Client: One phenylalanine catches my eye, on a helix beside a methionine in the site under study. The target is an ELMO domain-containing protein from asterids, possibly a single domain: MDVSYDSTNSEHQAALRALWDSAFPGEELHDLISEQWKEMGWQGKDPSTDFRGGGFISLENLLYFSKNYPKSFQDLLLKREGNRSMWEYPFAVAGVNITFMLIQMLDLEAVKPQRLVGATFLKFLADNESAFDLLYCIAFKLMDHQWLSMRASYMDFNTVMKATRRQLEKELVLEDVKRLEDLPSYSLLIHY

My starting nanobody, numbered sequentially along the chain, is: QVQLQESGGGLVQAGGSLRLSCAASGTTVSDNAMGWYRQAPGKERELVASINIDGGTIYADSVKGRFTISRDNAKNTVYLQMNSLKPEDTAVYYCAVSRIGSFLPEFAAQYWGQGTQVTVSS

A model of the two together, with the target as the first chain:
């Protein structure tokens, strides 16, 4: 669960290249360390540094998103929707932050969940091995929706993330939510 | 074990300057995104400034032009130079290190210092 990116691991290297390829089809990445990564919203030349500290799962989350919901992924990457400020959140770093927010919200580093939200999520995971990845996609779309509704700017990022977490916690405990596709915010992921 | 030790806070008159220091042990400041947050009484903690691995910096609008974040890799220390201080800068200032390398968002902050009080009197 807390796997770190290992720059000597060829599978990790291939995963990182696959992320670039899915984000920018037809554009060649010159090197795994490249200024090109800033086009995706990384703040440096080496995204592997952002998958340290057990963060490899966030690379997997991004890959799942790009493969399974490519239109929504591209809409977020390119900021196609909404009336936006001049100072937007960086896509890729926001994606890593959503991973850590979900891990904290669900208390996944504990032996067993001490909160209803975490216990509810484990029930969804028992029925869907991709439950964390699906929740990630929903959370990212909800964060962007909150960002637009709050007319947020870059320095509001933490406020938007906290609002996103509170909304997800509320939705996960609704009586009529029996699976992740029942979350009200799921509609944000599957609509154009 | 990672530890962050803030120093340099205190009482200063409006218009004055302070330099905060954050000495790190158990981690290397050049290998991490580092940042300064502050929390005024009754308010939420807010990002003041951050510096990423490549040296890129980010500042809150309220402090741009007055505050400068920097680091000294040889001393393994991050600084916040605070000039033209205002009473609204009064807060406890916290140093933080991110578990990731590019951006210091609150959810990715892995270790926090204990804080140092800055009080700006009129």
């Amino acid at each position: 669960m807390d796997v770190s990116y290992d720059s000597t691991n060829s599978e990790h290297q291939a995963a990182l290249r696959a992320l670039w390829d899915s984000a920018f089809p037809g554009e060649e990445l010159h090197d795994l360390i490249s200024e090109q990564w800033k086009e995706m919203g990384w703040q440096g030349k080496d995204p592997s540094t952002d998958f340290r500290g057990g963060g490899f799962i966030s690379l997997e989350n991004l890959l799942y998103f790009s493969k399974n919901y490519p239109k929504s992924f591209q809409d977020l990457l390119l900021k196609r929707e909404g009336n936006r400020s001049m100072w937007e959140y960086p896509f890729a770093v926001a994606g890593v932050n959503i991973t850590f927010m979900l891990i904290q919200m669900l208390d996944l580093e504990a032996v067993k969940p001490q909160r209803l939200v975490g216990a509810t999520f484990l029930k969804f995971l028992a029925d869907n091995e991709s439950a964390f990845d699906l929740l990630y996609c929903i959370a990212f779309k909800l964060m962007d929706h909150q960002w637009l509704s709050m007319r947020a700017s870059y320095m509001d990022f933490n406020t938007v993330m906290k609002a996103t977490r509170r909304q997800l916690e509320k939705e996960l405990v609704l009586e009529d939510v029996k699976r992740l596709e029942d979350l009200p915010s799921y509609s944000l992921l599957i609509h154009y | 074990q990672v530890q962050l030790q803030e120093s340099g806070g205190g009482l200063v008159q409006a218009g004055g300057s302070l330099r905060l220091s954050c000495a790190a042990s158990g981690t290397t400041v050049s290998d991490n995104a580092m940042g300064w947050y502050r929390q005024a009484p009754g308010k939420e903690r807010e990002l003041v400034a951050s510096i990423n691995i490549d040296g890129g910096t980010i500042y809150a609008d309220s402090v741009k032009g007055r505050f400068t974040i920097s680091r000294d890799n040889a001393k393994n220390t991050v600084y916040l130079q605070m000039n033209s201080l205002k009473p609204e800068d009064t807060a406890v200032y916290y140093c933080a290190v991110s578990r990731i390398g590019s951006f210091l968002p609150e959810f990715a902050a892995q270790y926090w210092g204990q804080g140092t009080q800055v009080t700006v009197s009129s």

Consultant: That is the target's F100. Every structure and change in binding we discuss is a computed prediction, not an observation.

Client: Round one is F107N, in the nanobody's CDR3.

Consultant: F107 has no known partners, because the starting design has no reliable pose. The substitution is predicted to weaken binding. The variant cannot be placed either, so the result is tentative and unexplained.

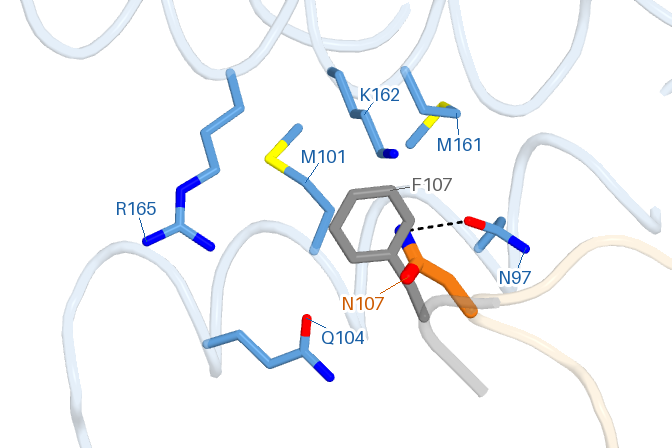
F107N near target M101, Q104 and M161, with the old side chain gray, the new one orange and target residues blue. Throughout, dashed lines are the polar contacts of just the one model drawn; only those that persist from model to model count as bonds in the text.

Client: What about F103Y/F107K/A108V?

Consultant: These CDR3 residues also lack established contacts. Weaker binding is predicted, again without a dependable pose to explain it.

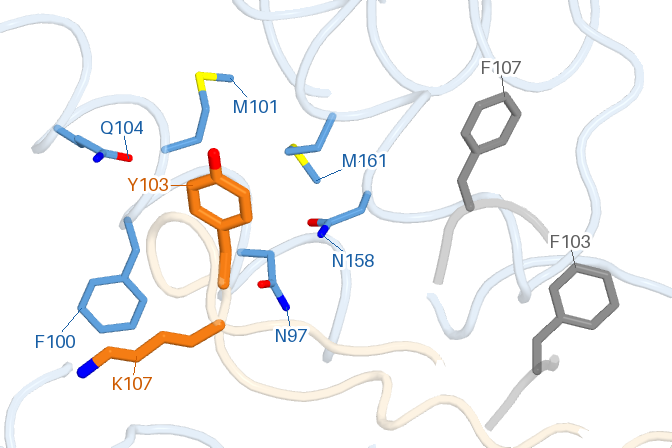
F103Y and F107K near target N97, F100 and M101, with the old binder overlaid on the new pose.

Client: And D54S, in CDR2?

Consultant: The aspartate's partners are unknown. Removing its charge is predicted to weaken binding, though the placement remains too uncertain to say why.

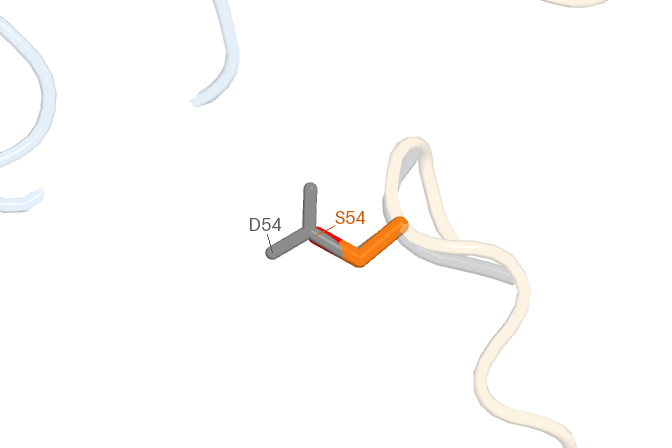
D54S, with no target residue close enough to draw.

Client: Next is D31S/I100L/E106S.

Consultant: That spans CDR1 and CDR3, with no trustworthy contacts beforehand. The prediction is weaker binding, with the same doubt about the pose. The starting sequence remains the working design.

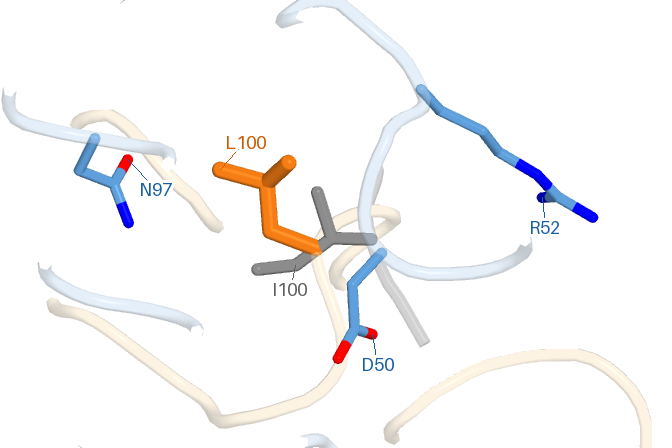
I100L near target D50, R52 and N97.

Client: How does N52T/I58N/P105S fare?

Consultant: The first two sit in CDR2 and the proline in CDR3, none with defined partners. Together they are predicted to strengthen binding greatly, and this becomes the working design.

A credible pose now appears. S105 hydrogen-bonds to target N97 and rests against F157 and N158. N58 grazes target Y154 and M155, while T52 makes no lasting contact. Replacing proline frees the backbone and adds a hydroxyl, which may help the loop settle, but no substitution can take sole credit.

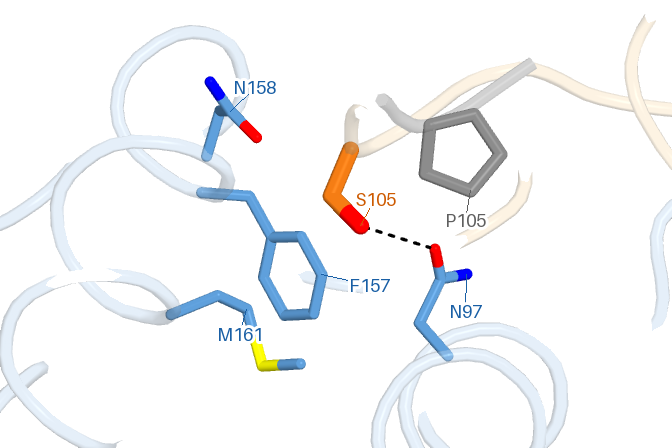
P105S among target N97, F157, N158 and M161.

Client: From there, what does I100R do?

Consultant: The nanobody's I100 lies against target D50 and V96. Arginine is predicted to weaken binding. It leans on target F100 instead, which binder R99 and F107 both leave, and binder G101 loses its backbone hydrogen bond to target D50. The long side chain probably crowds the loop, despite the acid nearby.

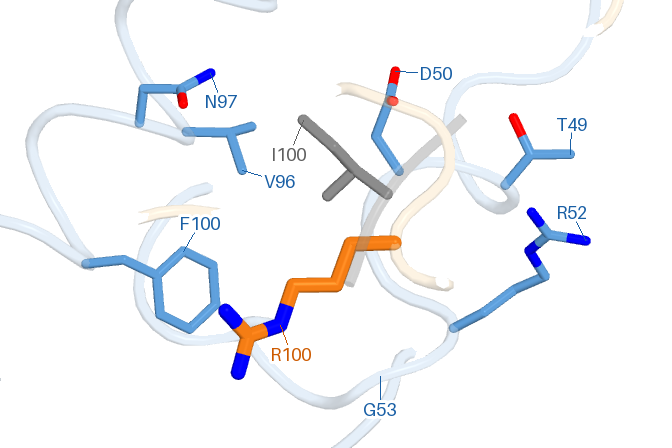
I100R near target D50, V96 and F100.

Client: Then D31Y/E106L/F107I?

Consultant: D31 bonds through its backbone to target R52. E106 hydrogen-bonds to target N158 and forms a salt bridge with K162. F107 nestles among target F100, M101, M161, K162 and R165, its backbone bonding to Q104. Predicted binding weakens sharply.

Y31 and L106 keep the backbone bonds, but the salt bridge goes, and I107 reaches only target F100, M101 and M161. The framework also loses E44's salt bridge to target R166 and R45's backbone bond to K162. Losing the charge and the ring together plausibly loosens this edge.

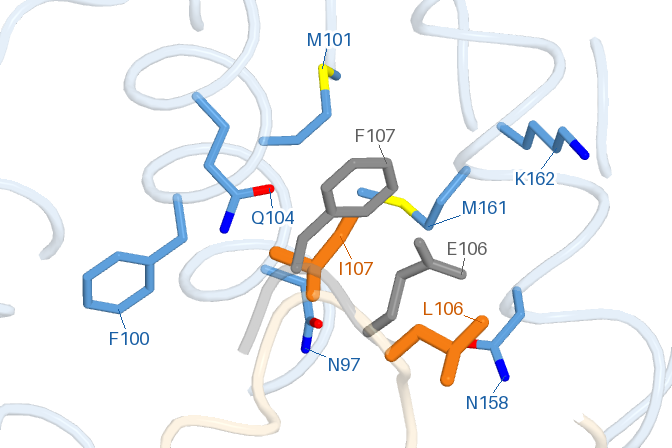
F107I and E106L near target M101, N158, M161 and K162.

Client: What happens with R99K/I100R/L104A?

Consultant: R99 hydrogen-bonds to the backbone of target G53 and lies on F100. Binder I100 touches target D50 and V96, and L104 fills a hydrophobic patch of target P90, V93, Y154 and F157. The set is predicted to weaken binding considerably.

R100 takes over R99's contacts, K99 makes a backbone bond to target R52, and A104 retains only F157. Alanine probably leaves the patch underfilled, although arginine at 100 is already unfavorable alone.

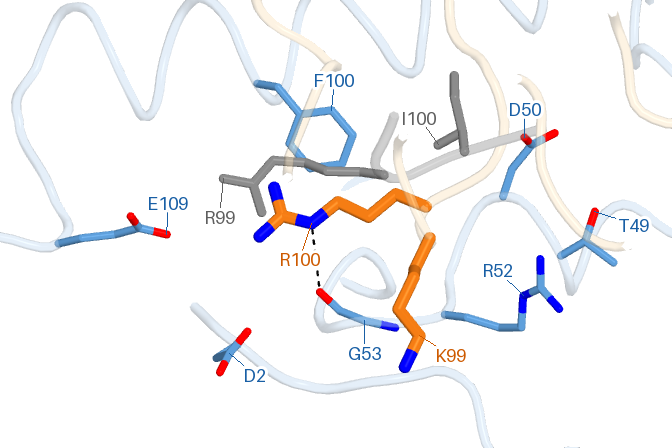
I100R and R99K near target D50, R52, G53 and F100.

Client: Consider D31A/L104Y/A108V.

Consultant: D31 has its backbone bond to target R52, L104 occupies that patch, and A108 brushes target N97 and F100. Here the model predicts much weaker binding, and no reliable pose survives. Tyrosine or valine may be too bulky, but their effects cannot be separated.

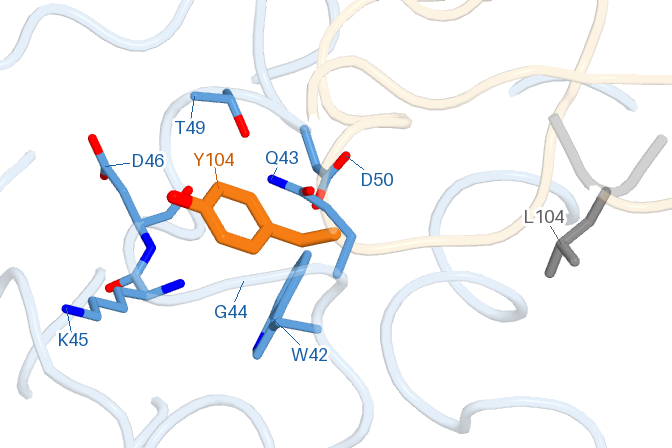
L104Y near target W42, Q43 and D50, with the variant overlaid on the earlier pose.

Client: And E106L/F107L/Q110S?

Consultant: E106 holds target N158 and K162, F107 spreads across the methionines and their neighbors, and Q110, also in CDR3, skims target G53. Binding is predicted to weaken substantially.

L106 keeps only its backbone bond to N158, L107 touches just M101 and M161, and S110 has no persistent partner. Binder N58 gains a hydrogen bond to target Y154, but both framework contacts vanish again. The resemblance to round seven points toward positions 106 and 107.

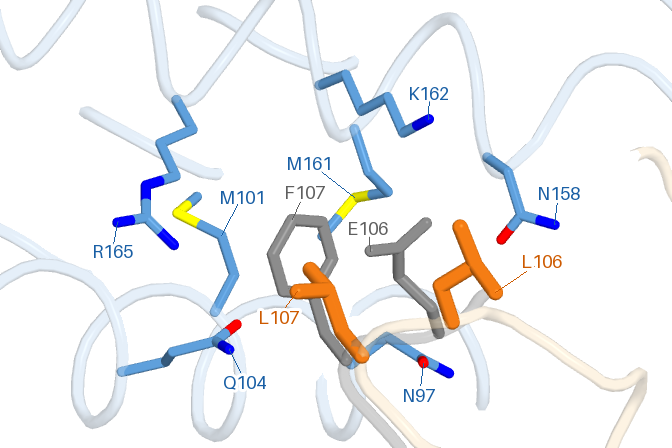
F107L and E106L near target M101, N158, M161 and K162.

Client: What about L104M alone?

Consultant: The leucine contacts target P90, V93, Y154 and F157. Methionine is predicted to weaken binding. It makes no stable contact, and new hydrogen bonds from binder S102 to target D50 and binder N58 to target Y154 apparently fail to compensate. Hydrophobicity alone seems insufficient; leucine's compact, branched shape probably matters.

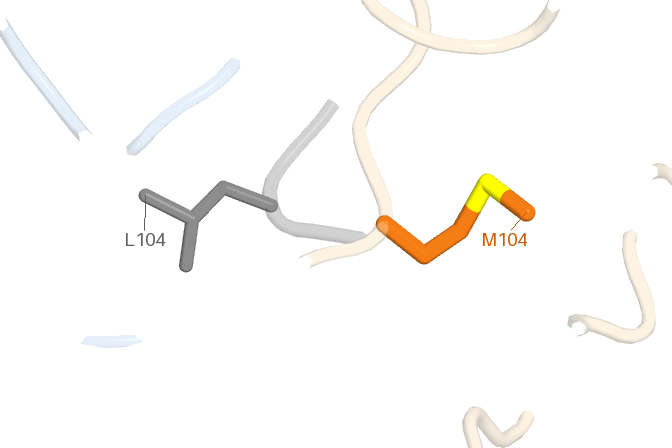
L104M, with no target residue close enough to draw.

Client: And S105N?

Consultant: The serine bonds to target N97 and fits against F157 and N158. A large weakening of binding is predicted, and the pose becomes unreliable. Asparagine can hydrogen-bond too, so I suspect this spot needs something small as well as polar.

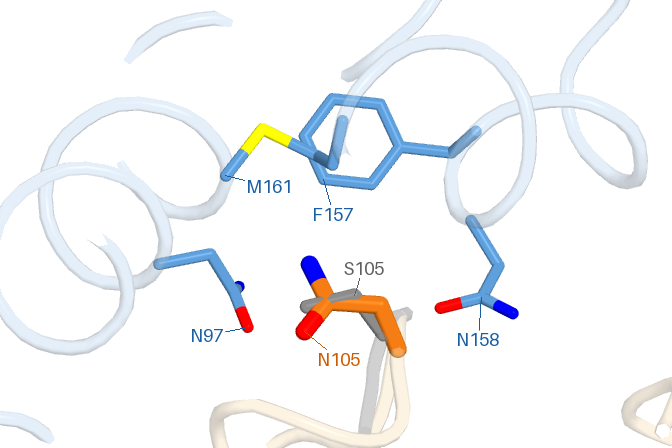
S105N among target N97, F157, N158 and M161.

Client: How does E106Y do?

Consultant: The glutamate pairs with target K162 and bonds to N158 through both side chain and backbone. Tyrosine is predicted to weaken binding. It still touches K162 and keeps the backbone bond, but loses the salt bridge and side-chain bond. Framework E44 and R45 also let go, despite gains such as binder Y37 bonding to target N158. A negative charge likely suits this basic edge.

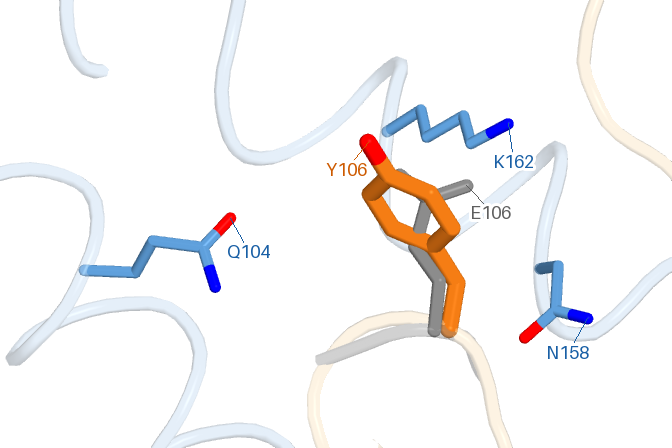
E106Y near target Q104, N158 and K162.

Client: What if F107N comes back, on the working design?

Consultant: Here the ring touches target F100, M101, M161, K162 and R165. The prediction is weaker binding. N107 keeps F100, M101 and the backbone bond to target Q104, even adding a side-chain bond there, but no longer reaches the other three. A broad nonpolar surface seems worth more than that extra bond.

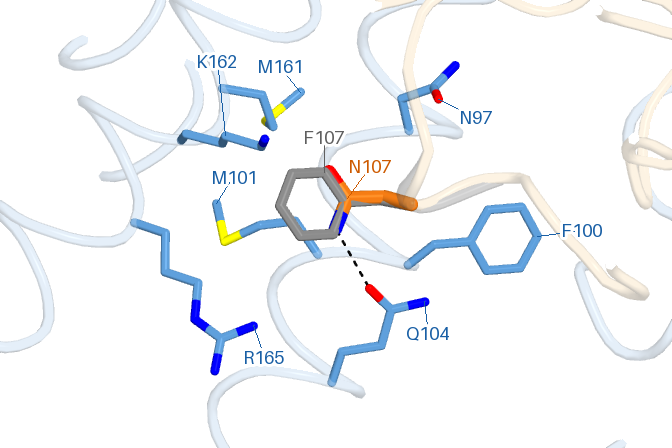
F107N near target M101, Q104, M161 and R165.

Client: Then A108S?

Consultant: The alanine only lightly meets target N97 and F100. Adding a hydroxyl is predicted to weaken binding. Serine merely grazes N97. Binder F103 gains contact with target V93 and Y154, while L104 slips off target P90 and both framework contacts disappear. The loop may shift; the local contacts explain little.

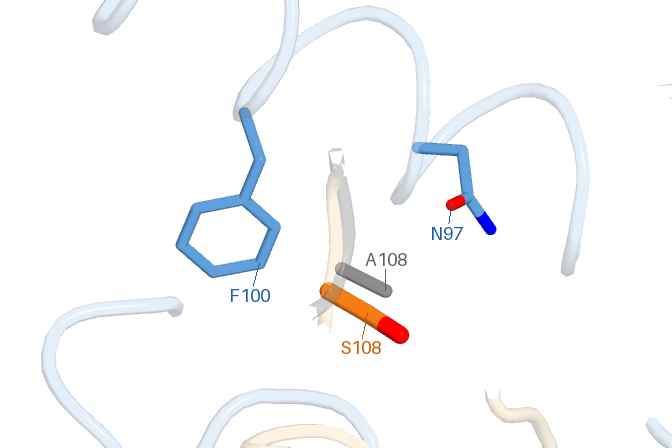
A108S beside target N97 and F100.

Client: And I100T?

Consultant: The isoleucine rests on target D50 and V96. Threonine is predicted to strengthen binding, so it enters the working design. It keeps both partners and adds target V93. Binder S102 gains a hydrogen bond to target Q43 and E106 settles against N158, though F107 leaves target F100. A smaller, partly polar branched residue probably suits this boundary between an acid and two valines.

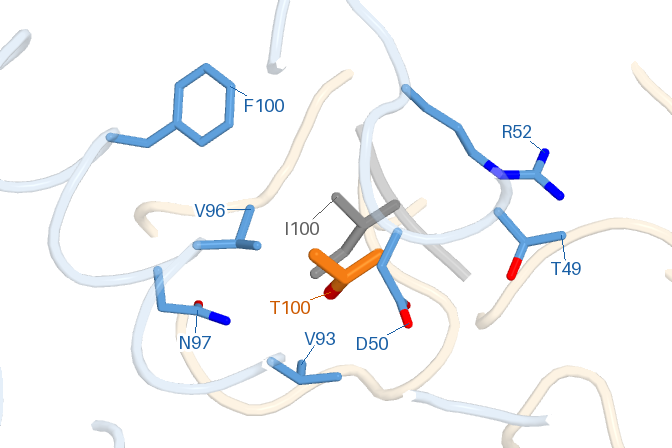
I100T near target D50, V93 and V96.

Client: Which design comes out best overall?

Consultant: The one carrying N52T/I58N/I100T/P105S. It is predicted to bind far more strongly than the start, with moderate confidence in its interface: QVQLQESGGGLVQAGGSLRLSCAASGTTVSDNAMGWYRQAPGKERELVASITIDGGTNYADSVKGRFTISRDNAKNTVYLQMNSLKPEDTAVYYCAVSRTGSFLSEFAAQYWGQGTQVTVSS

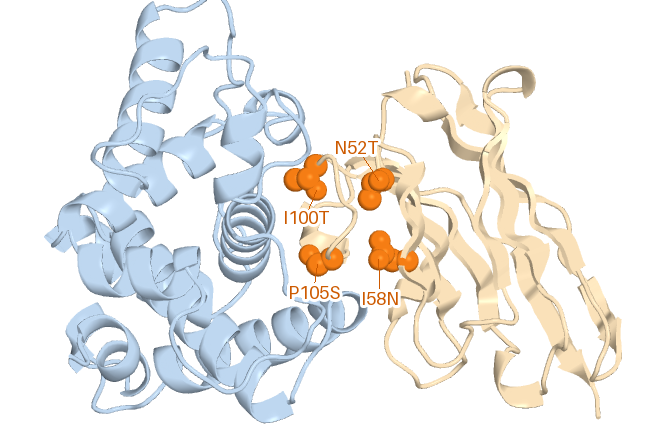
The final complex, target pale blue and binder pale orange, with side chains that differ from the start as orange spheres.

Client: So what does this target want?

Consultant: The predictions favor an interface carried by CDR3: a short, branched threonine at 100 against target D50, V93 and V96; leucine at 104 in the patch around Y154 and F157; a small serine at 105 bonding to N97; glutamate at 106 for N158 and K162; and phenylalanine at 107 across M101 and M161.

Around that core, binder R99 covers target F100, D31 and N32 bond to target R52, D54 and S102 bond to target Q43, and framework E44 pairs with target K162 and R166. Those supporting roles rest mainly on the modelled contacts.

The predictions argue against arginine at binder position 100, replacing the leucine at 104, enlarging 105, removing the charge at 106, giving up the ring at 107, or making 108 polar.